# Reading the interface between a minibinder and phosphoserine phosphatase

The starting design is a 64-residue minibinder that rests its second and third helices against a patch of helix and loop on its target, phosphoserine phosphatase.

Target sequence: MGNIASFFDIDGTLFRNSLMIEHFKKLIKYEVIDPRVWHGSLKDYYSEWEKRYGDFNDYMDELVKIYVKELRGINKSYIEFVASQVINMNWDKVYRYTRSRINWHRQQGHMIFFISGAPDFLVEKMAEKYKVTAYKATQYIIDENNNFTGEVLSMWDSENKQKAINQLVSSYDVNLDASFAYGDTTGDLSMLKMVGNPVAVNPVKKLLTAIKKDDELSKKATIIIERKDVIYRFTPAVEILDL

Starting design: MTRVERKAYEIIKYASKNGLKFSDSEVKIFISFFKRLAKNNGGDPSKLLRGVDIFFLFVRYLRR

Backbone model:
Amino acid sequence: MGNIASFFDIDGTLFRNSLMIEHFKKLIKYEVIDPRVWHGSLKDYYSEWEKRYGDFNDYMDELVKIYVKELRGINKSYIEFVASQVINMNWDKVYRYTRSRINWHRQQGHMIFFISGAPDFLVEKMAEKYKVTAYKATQYIIDENNNFTGEVLSMWDSENKQKAINQLVSSYDVNLDASFAYGDTTGDLSMLKMVGNPVAVNPVKKLLTAIKKDDELSKKATIIIERKDVIYRFTPAVEILDL
Amino acid sequence: MTRVERKAYEIIKYASKNGLKFSDSEVKIFISFFKRLAKNNGGDPSKLLRGVDIFFLFVRYLRR
């Protein structure tokens, strides 16, 4: 009993890039953010990762910190204006697999939810493009004058995603055992554990490792790898090469 | 009133002469945009002209 739902992360699962990065680049292009913030420590973290010596999380952690700080004091209406341009230009630059699954769920009459660590003003506009039932995202806090404060209520980690999903389950009478979840990072692990039909899309090493070690996920999860024009489907038994 | 603010008001004033009406709160947002642009360009009021096209795109967005 209950409704069938599908829960999708966005960045790295649906959207091939990062919505926040595209927005940050546009803000710099419009000269509202000093481009020199991009060249400092971010260049070093990116260079190490580009050579596959660094940790991508170090790069992303630093990038998020700077982005949140640089939005402080900017009015919500301007941020949403730039977000609109970013989404209109980029919204359909997505993985074929994930777009196909959204369409399939819609055809089946399933509810569709976005659960994303990306900024709420970007996720909202993506949710409009895909006509999803509802979304949960990192909330960027505004003051009484609608200026960003530099504070967020994050949707980055697994625990916050779990809380968000529990709220949606209650609000929409969701049957999790019949439902689906799609994610690519460890921030999606709780989401994948909660549903009867978990799908790891282009999972990072840490996520796939965690799936292999989990008694339930190792048996029920589907692993999808999408490269250019081919989509591979594996079980969690697929080998990780530790080079 | 700073030189940057005065220049920003001049740009907004010329835009409003084309039949657009801006609330006080909208004007504050536009001034803030131009002040940030100037700050990122050495505080130079003459650099505000670089943001005029973006400003009109933003105005069009607000009126959609």
């Amino acid at each position: 009993m209950g409704n069938i739902a599908s829960f999708f992360d966005i960045d790295g699962t649906l959207f091939r890039n990062s919505l926040m990065i595209e927005h940050f680049k546009k803000l710099i292009k419009y000269e509202v953010i000093d481009p020199r913030v991009w060249h400092g420590s971010l260049k070093d973290y990116y260079s190490e990762w580009e050579k596959r010596y660094g940790d991508f999380n170090d790069y992303m952690d630093e990038l998020v910190k700077i982005y949140v700080k640089e939005l402080r004091g900017i009015n919500k209406s301007y941020i949403e204006f730039v977000a609109s341009q970013v989404i209109n230009m980029n919204w359909d630059k997505v993985y074929r697999y994930t777009r196909s699954r959204i369409n399939w769920h819609r055809q089946q009459g399933h509810m569709i939810f976005f659960i994303s660590g990306a900024p709420d003003f970007l996720v909202e506009k993506m949710a409009e493009k895909y006509k999803v039932t509802a979304y949960k995202a990192t909330q960027y806090i505004i003051d009484e004058n609608n200026n960003f404060t530099g504070e967020v209520l994050s949707m980055w980690d697994s625990e916050n995603k779990q809380k968000a999903i529990n709220q949606l389950v209650s609000s929409y009478d969701v049957n999790l055992d019949a439902s689906f979840a799609y994610g690519d990072t460890t921030g999606d692990l709780s989401m994948l554990k909660m549903v009867g039909n978990p799908v790891a899309v282009n999972p990072v090493k840490k996520l796939l490792t965690a799936i292999k070690k989990d008694d339930e996920l190792s048996k029920k999860a589907t692993i999808i790898i999408e490269r250019k024009d081919v989509i591979y489907r594996f079980t969690p038994a697929v080998e990780i090469l530790d080079l | 009133m700073t030189r940057v603010e005065r220049k920003a008001y001049e740009i907004i004033k010329y835009a409003s002469k084309n039949g657009l009406k801006f609330s006080d709160s909208e004007v504050k947002i536009f001034i803030s945009f131009f002040k940030r642009l100037a700050k990122n360009n050495g505080g130079d009021p003459s650099k505000l002209l670089r943001g005029v096209d973006i400003f009109f795109l933003f105005v069009r967005y607000l009126r959609r």

From the binder's helix 2, Ile29, Phe33 and Arg36 lie against the target, while Asn40 hydrogen-bonds to its backbone. The binder's Asn41 and Arg50 converge on the target's Glu31. Along helix 3, Ile54, Leu57, Phe58 and Tyr61 cover an aromatic surface built around the target's Tyr30, Tyr78 and Phe81.

Every structure and binding outcome here is a computational prediction, not a measurement. Each candidate carries substitutions in the binder and is compared with the working design, the best one so far.

## Phe33 to Leu and Ile54 to Val

Phe33 touches the target's Val32 and Tyr78, and Ile54 touches its Tyr30. For predicted binding, is this pair one to keep or toss?

Toss; predicted binding is far worse, and no reliable pose emerges. Shrinking both side chains together may leave too little hydrophobic contact.

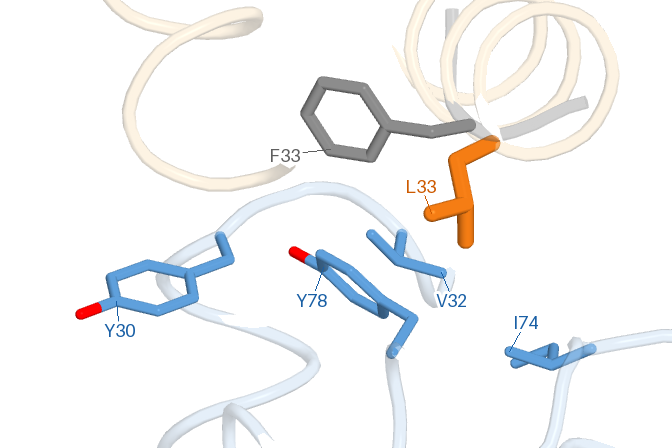
Phe33 to Leu is overlaid on the earlier pose, with the old side chain gray, the new one orange, and target residues including Val32 and Tyr78 blue. Only one of the repeated predictions is pictured each time, with dashes for its possible hydrogen bonds; a bond that most other predictions lack is treated as absent in the text.

## Arg50 to Lys and Phe58 to Asp

Arg50 forms a salt bridge with the target's Glu31, and Phe58 sits against its Ser77, Tyr78 and Phe81. True or false: these substitutions strengthen predicted binding?

False; it becomes much weaker, and the binder's placement is uncertain. Aspartate would be costly to bury among aromatic rings, and lysine keeps arginine's charge with less reach, so either could contribute.

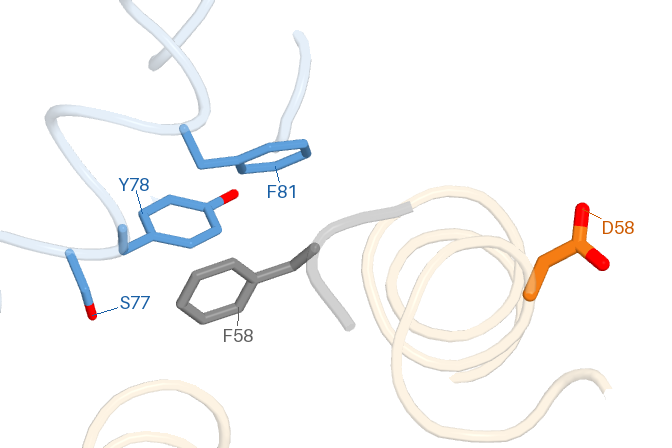
Phe58 to Asp is overlaid on the earlier pose beside the target's Ser77, Tyr78 and Phe81.

## Arg36 to Lys and Asn40 to Arg

Arg36 leans on the target's Ile74. Asn40 touches the target's Asp34 and hydrogen-bonds to the backbone of its Glu31 and Val32. Does this pair weaken or strengthen the modelled grip?

It weakens it greatly, leaving no dependable pose. Arginine may be too long to reproduce asparagine's close backbone bonds, though the lysine could also matter.

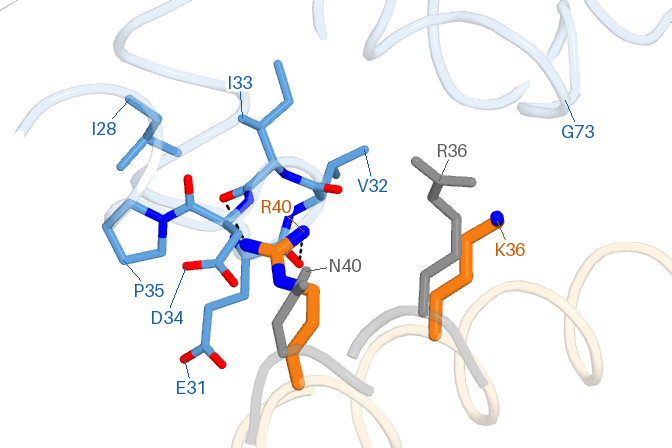
Asn40 to Arg and Arg36 to Lys appear with the target's Glu31, Val32 and Asp34.

## Phe33 to Ile and Tyr61 to Arg

Phe33 meets the target's Val32 and Tyr78, while Tyr61 lies across its Glu80, Phe81 and Ser84. Where is this candidate predicted to land relative to the working design?

Far below it, with no clear docking position. Arginine could in principle pair with the target's Glu80, but that may not repay the loss of two rings.

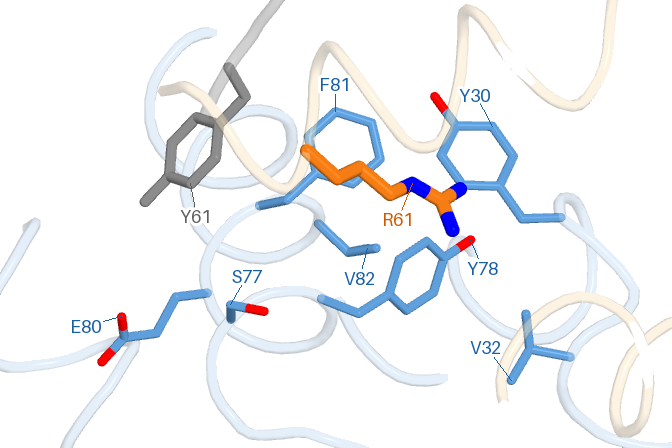
Tyr61 to Arg is overlaid on the earlier pose near the target's Tyr78, Glu80 and Phe81.

## Leu57 to Trp and Phe58 to Leu

These helix 3 neighbours both touch the target's Phe81, and Phe58 also reaches its Ser77 and Tyr78. Is the pair expected to harm binding?

Yes, severely, and the predicted complex becomes unreliable. Moving the bulk one position along may crowd the target's Phe81 while uncovering its Tyr78.

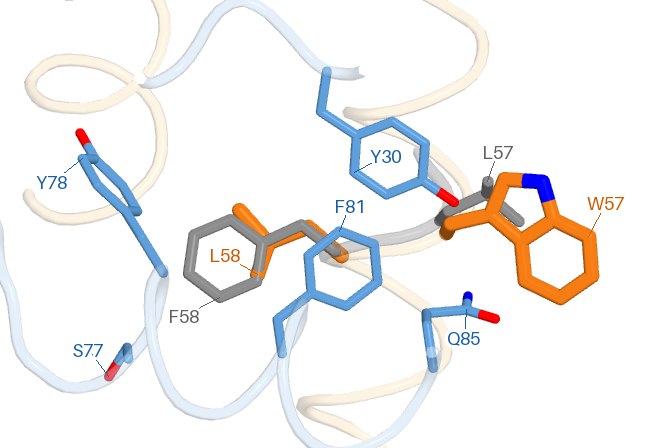
Phe58 to Leu and Leu57 to Trp are shown with the target's Ser77, Tyr78 and Phe81.

## Leu37 to Val and Leu57 to Asp

Leu37, in helix 2, only grazes the target's Tyr30 and Glu31, and Leu57 rests on its Phe81. What is the expected affinity change?

None to speak of, so the starting design remains the working design. Val37 settles against the target's Glu31, Asp57 still touches its Phe81, and Ile54 gains contact with its Tyr78. However, the target's Val32 loses both its contact with Phe33 and its backbone bond to Asn40. These gains and losses may cancel.

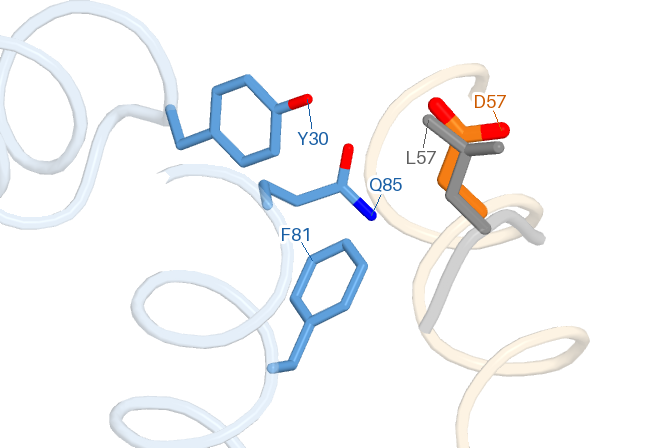
Leu57 to Asp appears with the target's Tyr30, Phe81 and Gln85.

## Asn41 to Lys and Leu57 to Val

Asn41, in the loop after helix 2, hydrogen-bonds to the target's Glu31, and Leu57 contacts its Phe81. Do the predictions say keep or toss?

Toss; computed binding worsens sharply, without a trustworthy pose. Lysine complements glutamate's charge but may miss asparagine's bonding geometry, and valine suits a helix less well than leucine.

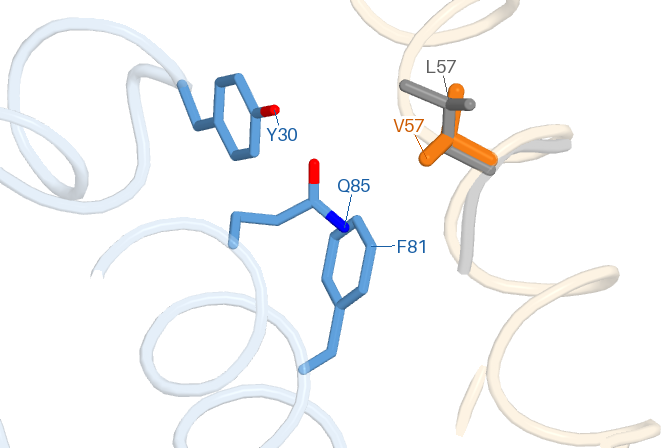
Leu57 to Val is shown near the target's Tyr30, Phe81 and Gln85.

## Leu37 to Glu and Arg50 to Ile

Leu37 brushes the target's Tyr30 and Glu31, and Arg50 pairs with that same glutamate. True or false: this candidate is predicted to bind more strongly?

False; predicted binding is far weaker, and no convincing arrangement emerges. The pair removes a positive partner of the target's Glu31 and adds a negative charge nearby, plausibly turning attraction into repulsion.

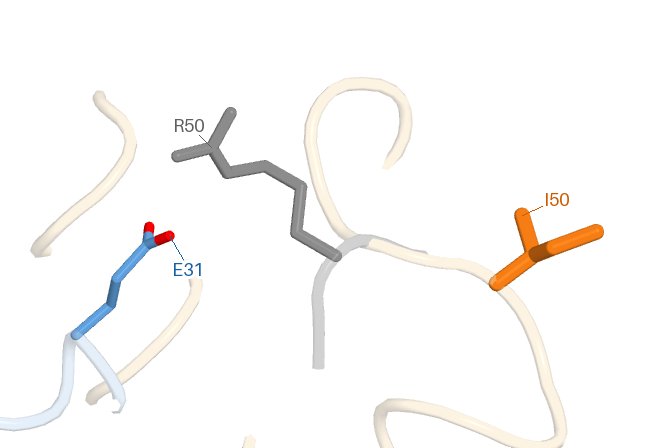
Arg50 to Ile is overlaid on the earlier pose beside the target's Glu31.

## Leu57 to Met and Tyr61 to Leu

A helical turn apart, Leu57 and Tyr61 share the target's Phe81, with Tyr61 also touching its Glu80 and Ser84. Do these substitutions loosen or tighten the modelled grip?

They loosen it markedly, and the pose is unresolved. Both replacements are hydrophobic, which suggests that shape, perhaps a flat ring at position 61, matters too.

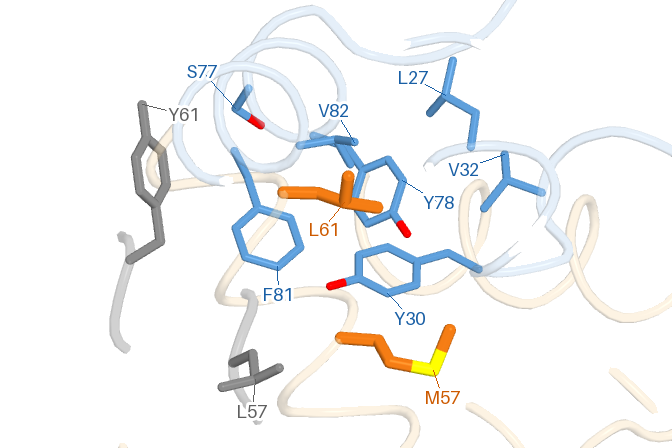
Tyr61 to Leu and Leu57 to Met are overlaid on the earlier pose near the target's Ser77, Tyr78 and Phe81.

## Leu37 to Lys and Asn41 to Met

Leu37 skims the target's Tyr30 and Glu31, and Asn41 donates a hydrogen bond to the latter. Where does the prediction place this candidate against the working design?

Far below it, with no settled binding position. Methionine cannot donate that bond, and a nearby lysine may be a poor substitute for it.

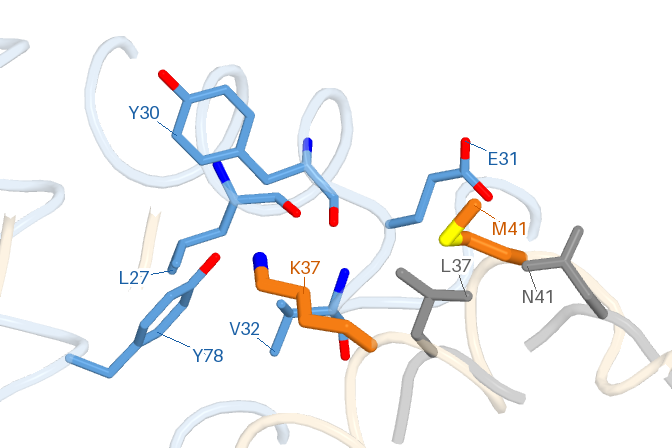
Asn41 to Met and Leu37 to Lys are overlaid on the earlier pose by the target's Tyr30, Glu31 and Val32.

## Ile54 to Phe and Leu57 to His

Ile54 sits against the target's Tyr30, and Leu57 against its Phe81. Are rings at both positions likely to harm predicted binding?

Yes, and badly; the binder cannot be placed with confidence. Aromatic rings often stack well, but these two rigid side chains may not fit the available space.

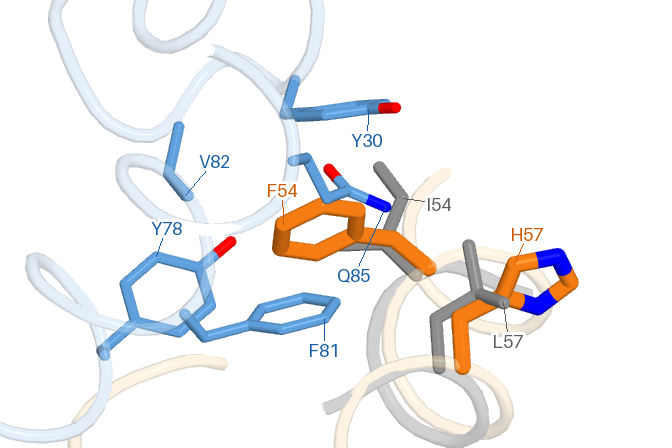
Ile54 to Phe and Leu57 to His appear with the target's Tyr30, Tyr78 and Phe81.

## Asn41 to Glu and Tyr61 to His

Asn41 bonds to the target's Glu31, and Tyr61 covers its Glu80, Phe81 and Ser84. What change in affinity is expected?

A large decrease, with no reliable pose to inspect. The new glutamate could repel the target's Glu31, while histidine offers a smaller, more polar ring than tyrosine.

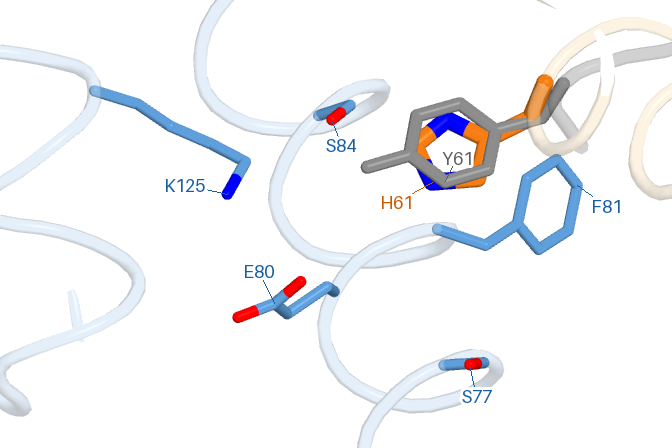
Tyr61 to His is shown with the target's Glu80, Phe81 and Ser84.

## Ile54 to Val and Leu57 to Asp

On helix 3, Ile54 meets the target's Tyr30 and Leu57 meets its Phe81. Keep or toss, going by computed binding?

Keep; predicted binding improves, and this becomes the working design. Val54 touches the target's Tyr78 and Phe81 as well as Tyr30, while Asp57 stays against Phe81. The smaller residues may let the helix nestle among these rings. Neither substitution brings a gain with its earlier partner, so the benefit seems to depend on the combination.

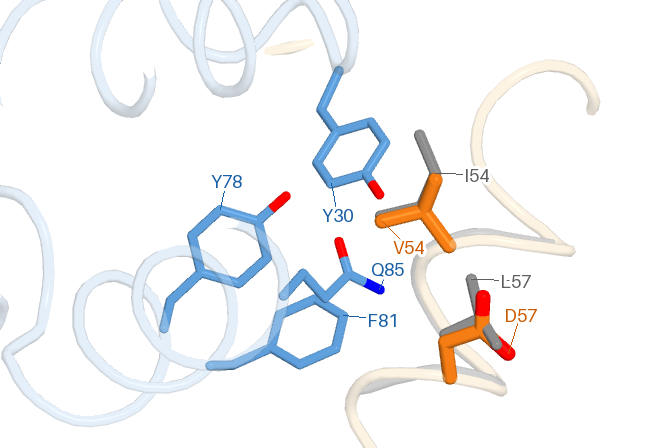
Ile54 to Val and Leu57 to Asp appear with the target's Tyr30, Tyr78, Phe81 and Gln85.

## Lys47 to Arg and Tyr61 to Trp

Lys47, in helix 3, has no lasting contact with the target, whereas Tyr61 touches its Glu80, Phe81 and Ser84. True or false: this pair strengthens modelled binding?

False; it is far weaker. Arg47 makes no consistent contact either, and Trp61 keeps tyrosine's partners while adding a hydrogen bond to the target's Ser84. The contacts do not explain the drop.

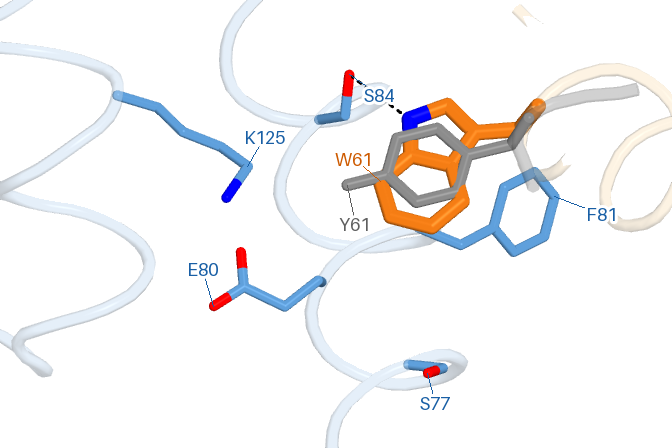
Tyr61 to Trp is shown beside the target's Glu80, Phe81 and Ser84.

## Leu37 to Val and Tyr61 to Trp

Leu37 lightly touches the target's Tyr30 and Glu31, and Tyr61 rests on its Glu80, Phe81 and Ser84. Where does predicted binding land relative to the working design?

Below it. Trp61 retains those contacts and bonds to the target's Ser84, while Val37 only grazes its Glu31. Elsewhere, Asn40 loses its bond to the target's Val32 backbone and Val54 leaves its Phe81, which may reflect a less snug fit.

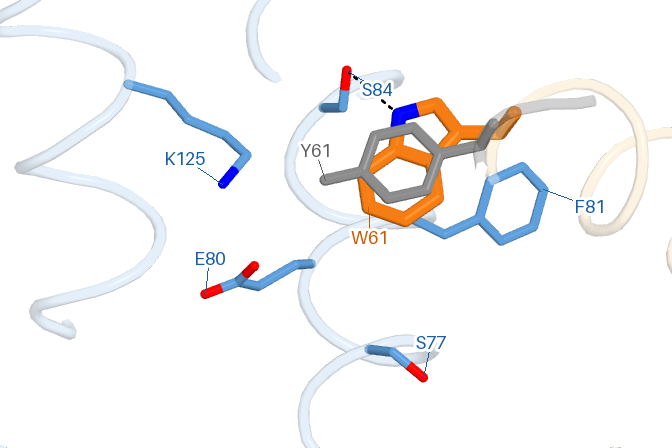
Tyr61 to Trp appears with the target's Ser77, Glu80, Phe81 and Ser84.

## Phe33 to Leu and Tyr61 to Trp

Phe33 contacts the target's Val32 and Tyr78, and Tyr61 its Glu80, Phe81 and Ser84. Is this pair predicted to be harmful to binding?

No, it is predicted to be beneficial, and both substitutions join the working design. Leu33 keeps only the target's Tyr78, and Trp61 covers tyrosine's patch without the Ser84 hydrogen bond. Asn40 loses its bond to the target's Val32, and Val54 its contact with the target's Tyr78.

A smaller residue on helix 2 may let the binder accommodate the larger ring on helix 3. That is tentative, since these contact changes alone do not account for the gain.

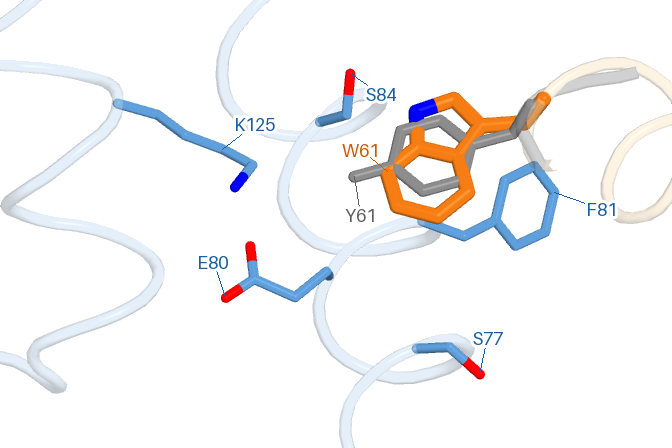
Tyr61 to Trp is drawn near the target's Glu80, Phe81 and Ser84.

## Asp57 to Pro and Phe58 to Tyr

Asp57 touches the target's Phe81, and Phe58 fits against its Ser77, Tyr78 and Phe81. How is affinity expected to change?

It is expected to fall steeply, and no credible pose remains. Proline lacks the backbone hydrogen that a helix needs and may distort helix 3, while tyrosine's hydroxyl may be awkward to bury.

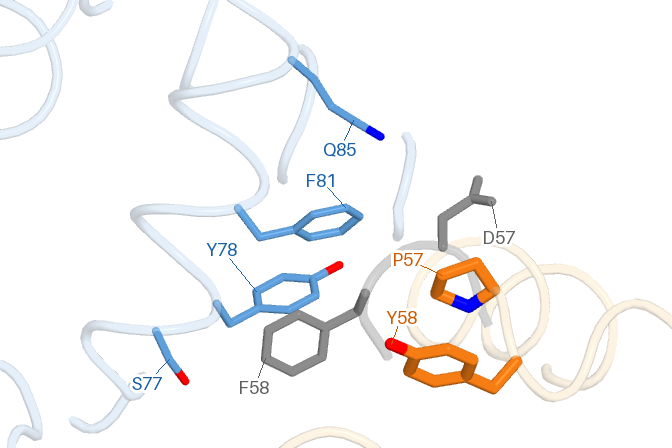
Phe58 to Tyr and Asp57 to Pro are overlaid on the earlier pose by the target's Ser77, Tyr78 and Phe81.

## Leu37 to Gln and Leu62 to Ile

Leu37 now rests against the target's Glu31, and Leu62, in helix 3, just reaches its Ser77. On predicted binding, keep or toss?

Toss; it is far worse. Gln37 still touches the target's Glu31 and bonds to its Tyr30 backbone, while Ile62 has no lasting contact. Leu33 and Asn40 pick up the target's Val32, and Arg36 trades a backbone bond there for one to the target's Glu70. However, Asn41 and Arg50 both release the target's Glu31, a loss that may outweigh the gains.

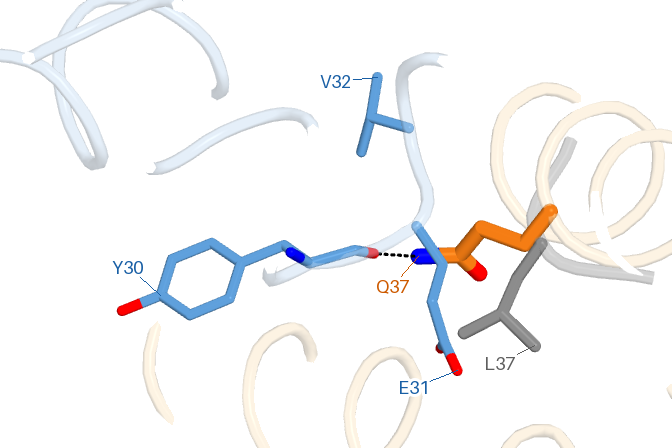
Leu37 to Gln appears with the target's Tyr30, Glu31 and Val32.

## The final design and what this target wants

The best design overall carries Phe33 to Leu, Ile54 to Val, Leu57 to Asp and Tyr61 to Trp. It is predicted to bind far better than the starting design, with a confidently modelled interface.

Final design: MTRVERKAYEIIKYASKNGLKFSDSEVKIFISLFKRLAKNNGGDPSKLLRGVDVFFDFVRWLRR

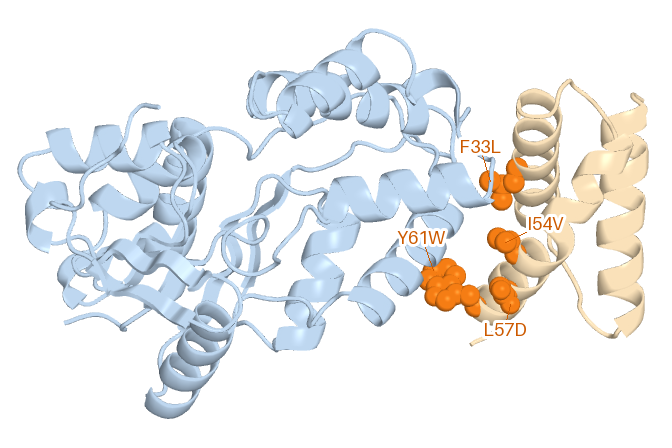
The whole final complex shows the target in pale blue and the binder in pale orange, with side chains that differ from the start as orange spheres.

The predictions favor a close hydrophobic fit over the target's Tyr30, Tyr78 and Phe81. On the binder, that means phenylalanine at 58, a compact valine at 54 paired with aspartate at 57, and a large ring at 61, with tryptophan preferred only alongside leucine at 33.

They also favor preserving the polar network around the target's Glu31: the binder's Asn40 bonds to its backbone, Asn41 supplies another hydrogen bond, Arg50 provides the salt bridge, and nonpolar Leu37 lies alongside. The binder's Ile29 and Arg36 hold the target's loop from Arg72 to Asn75.

The predictions disfavor candidates with charged or polar residues at binder position 37, replacements at 40, 41, 50 or 58, rings or proline at 57, or arginine, leucine or histidine at 61. Because every substitution comes with a partner, these are lessons about combinations, and an extra hydrogen bond is no guarantee of better predicted binding.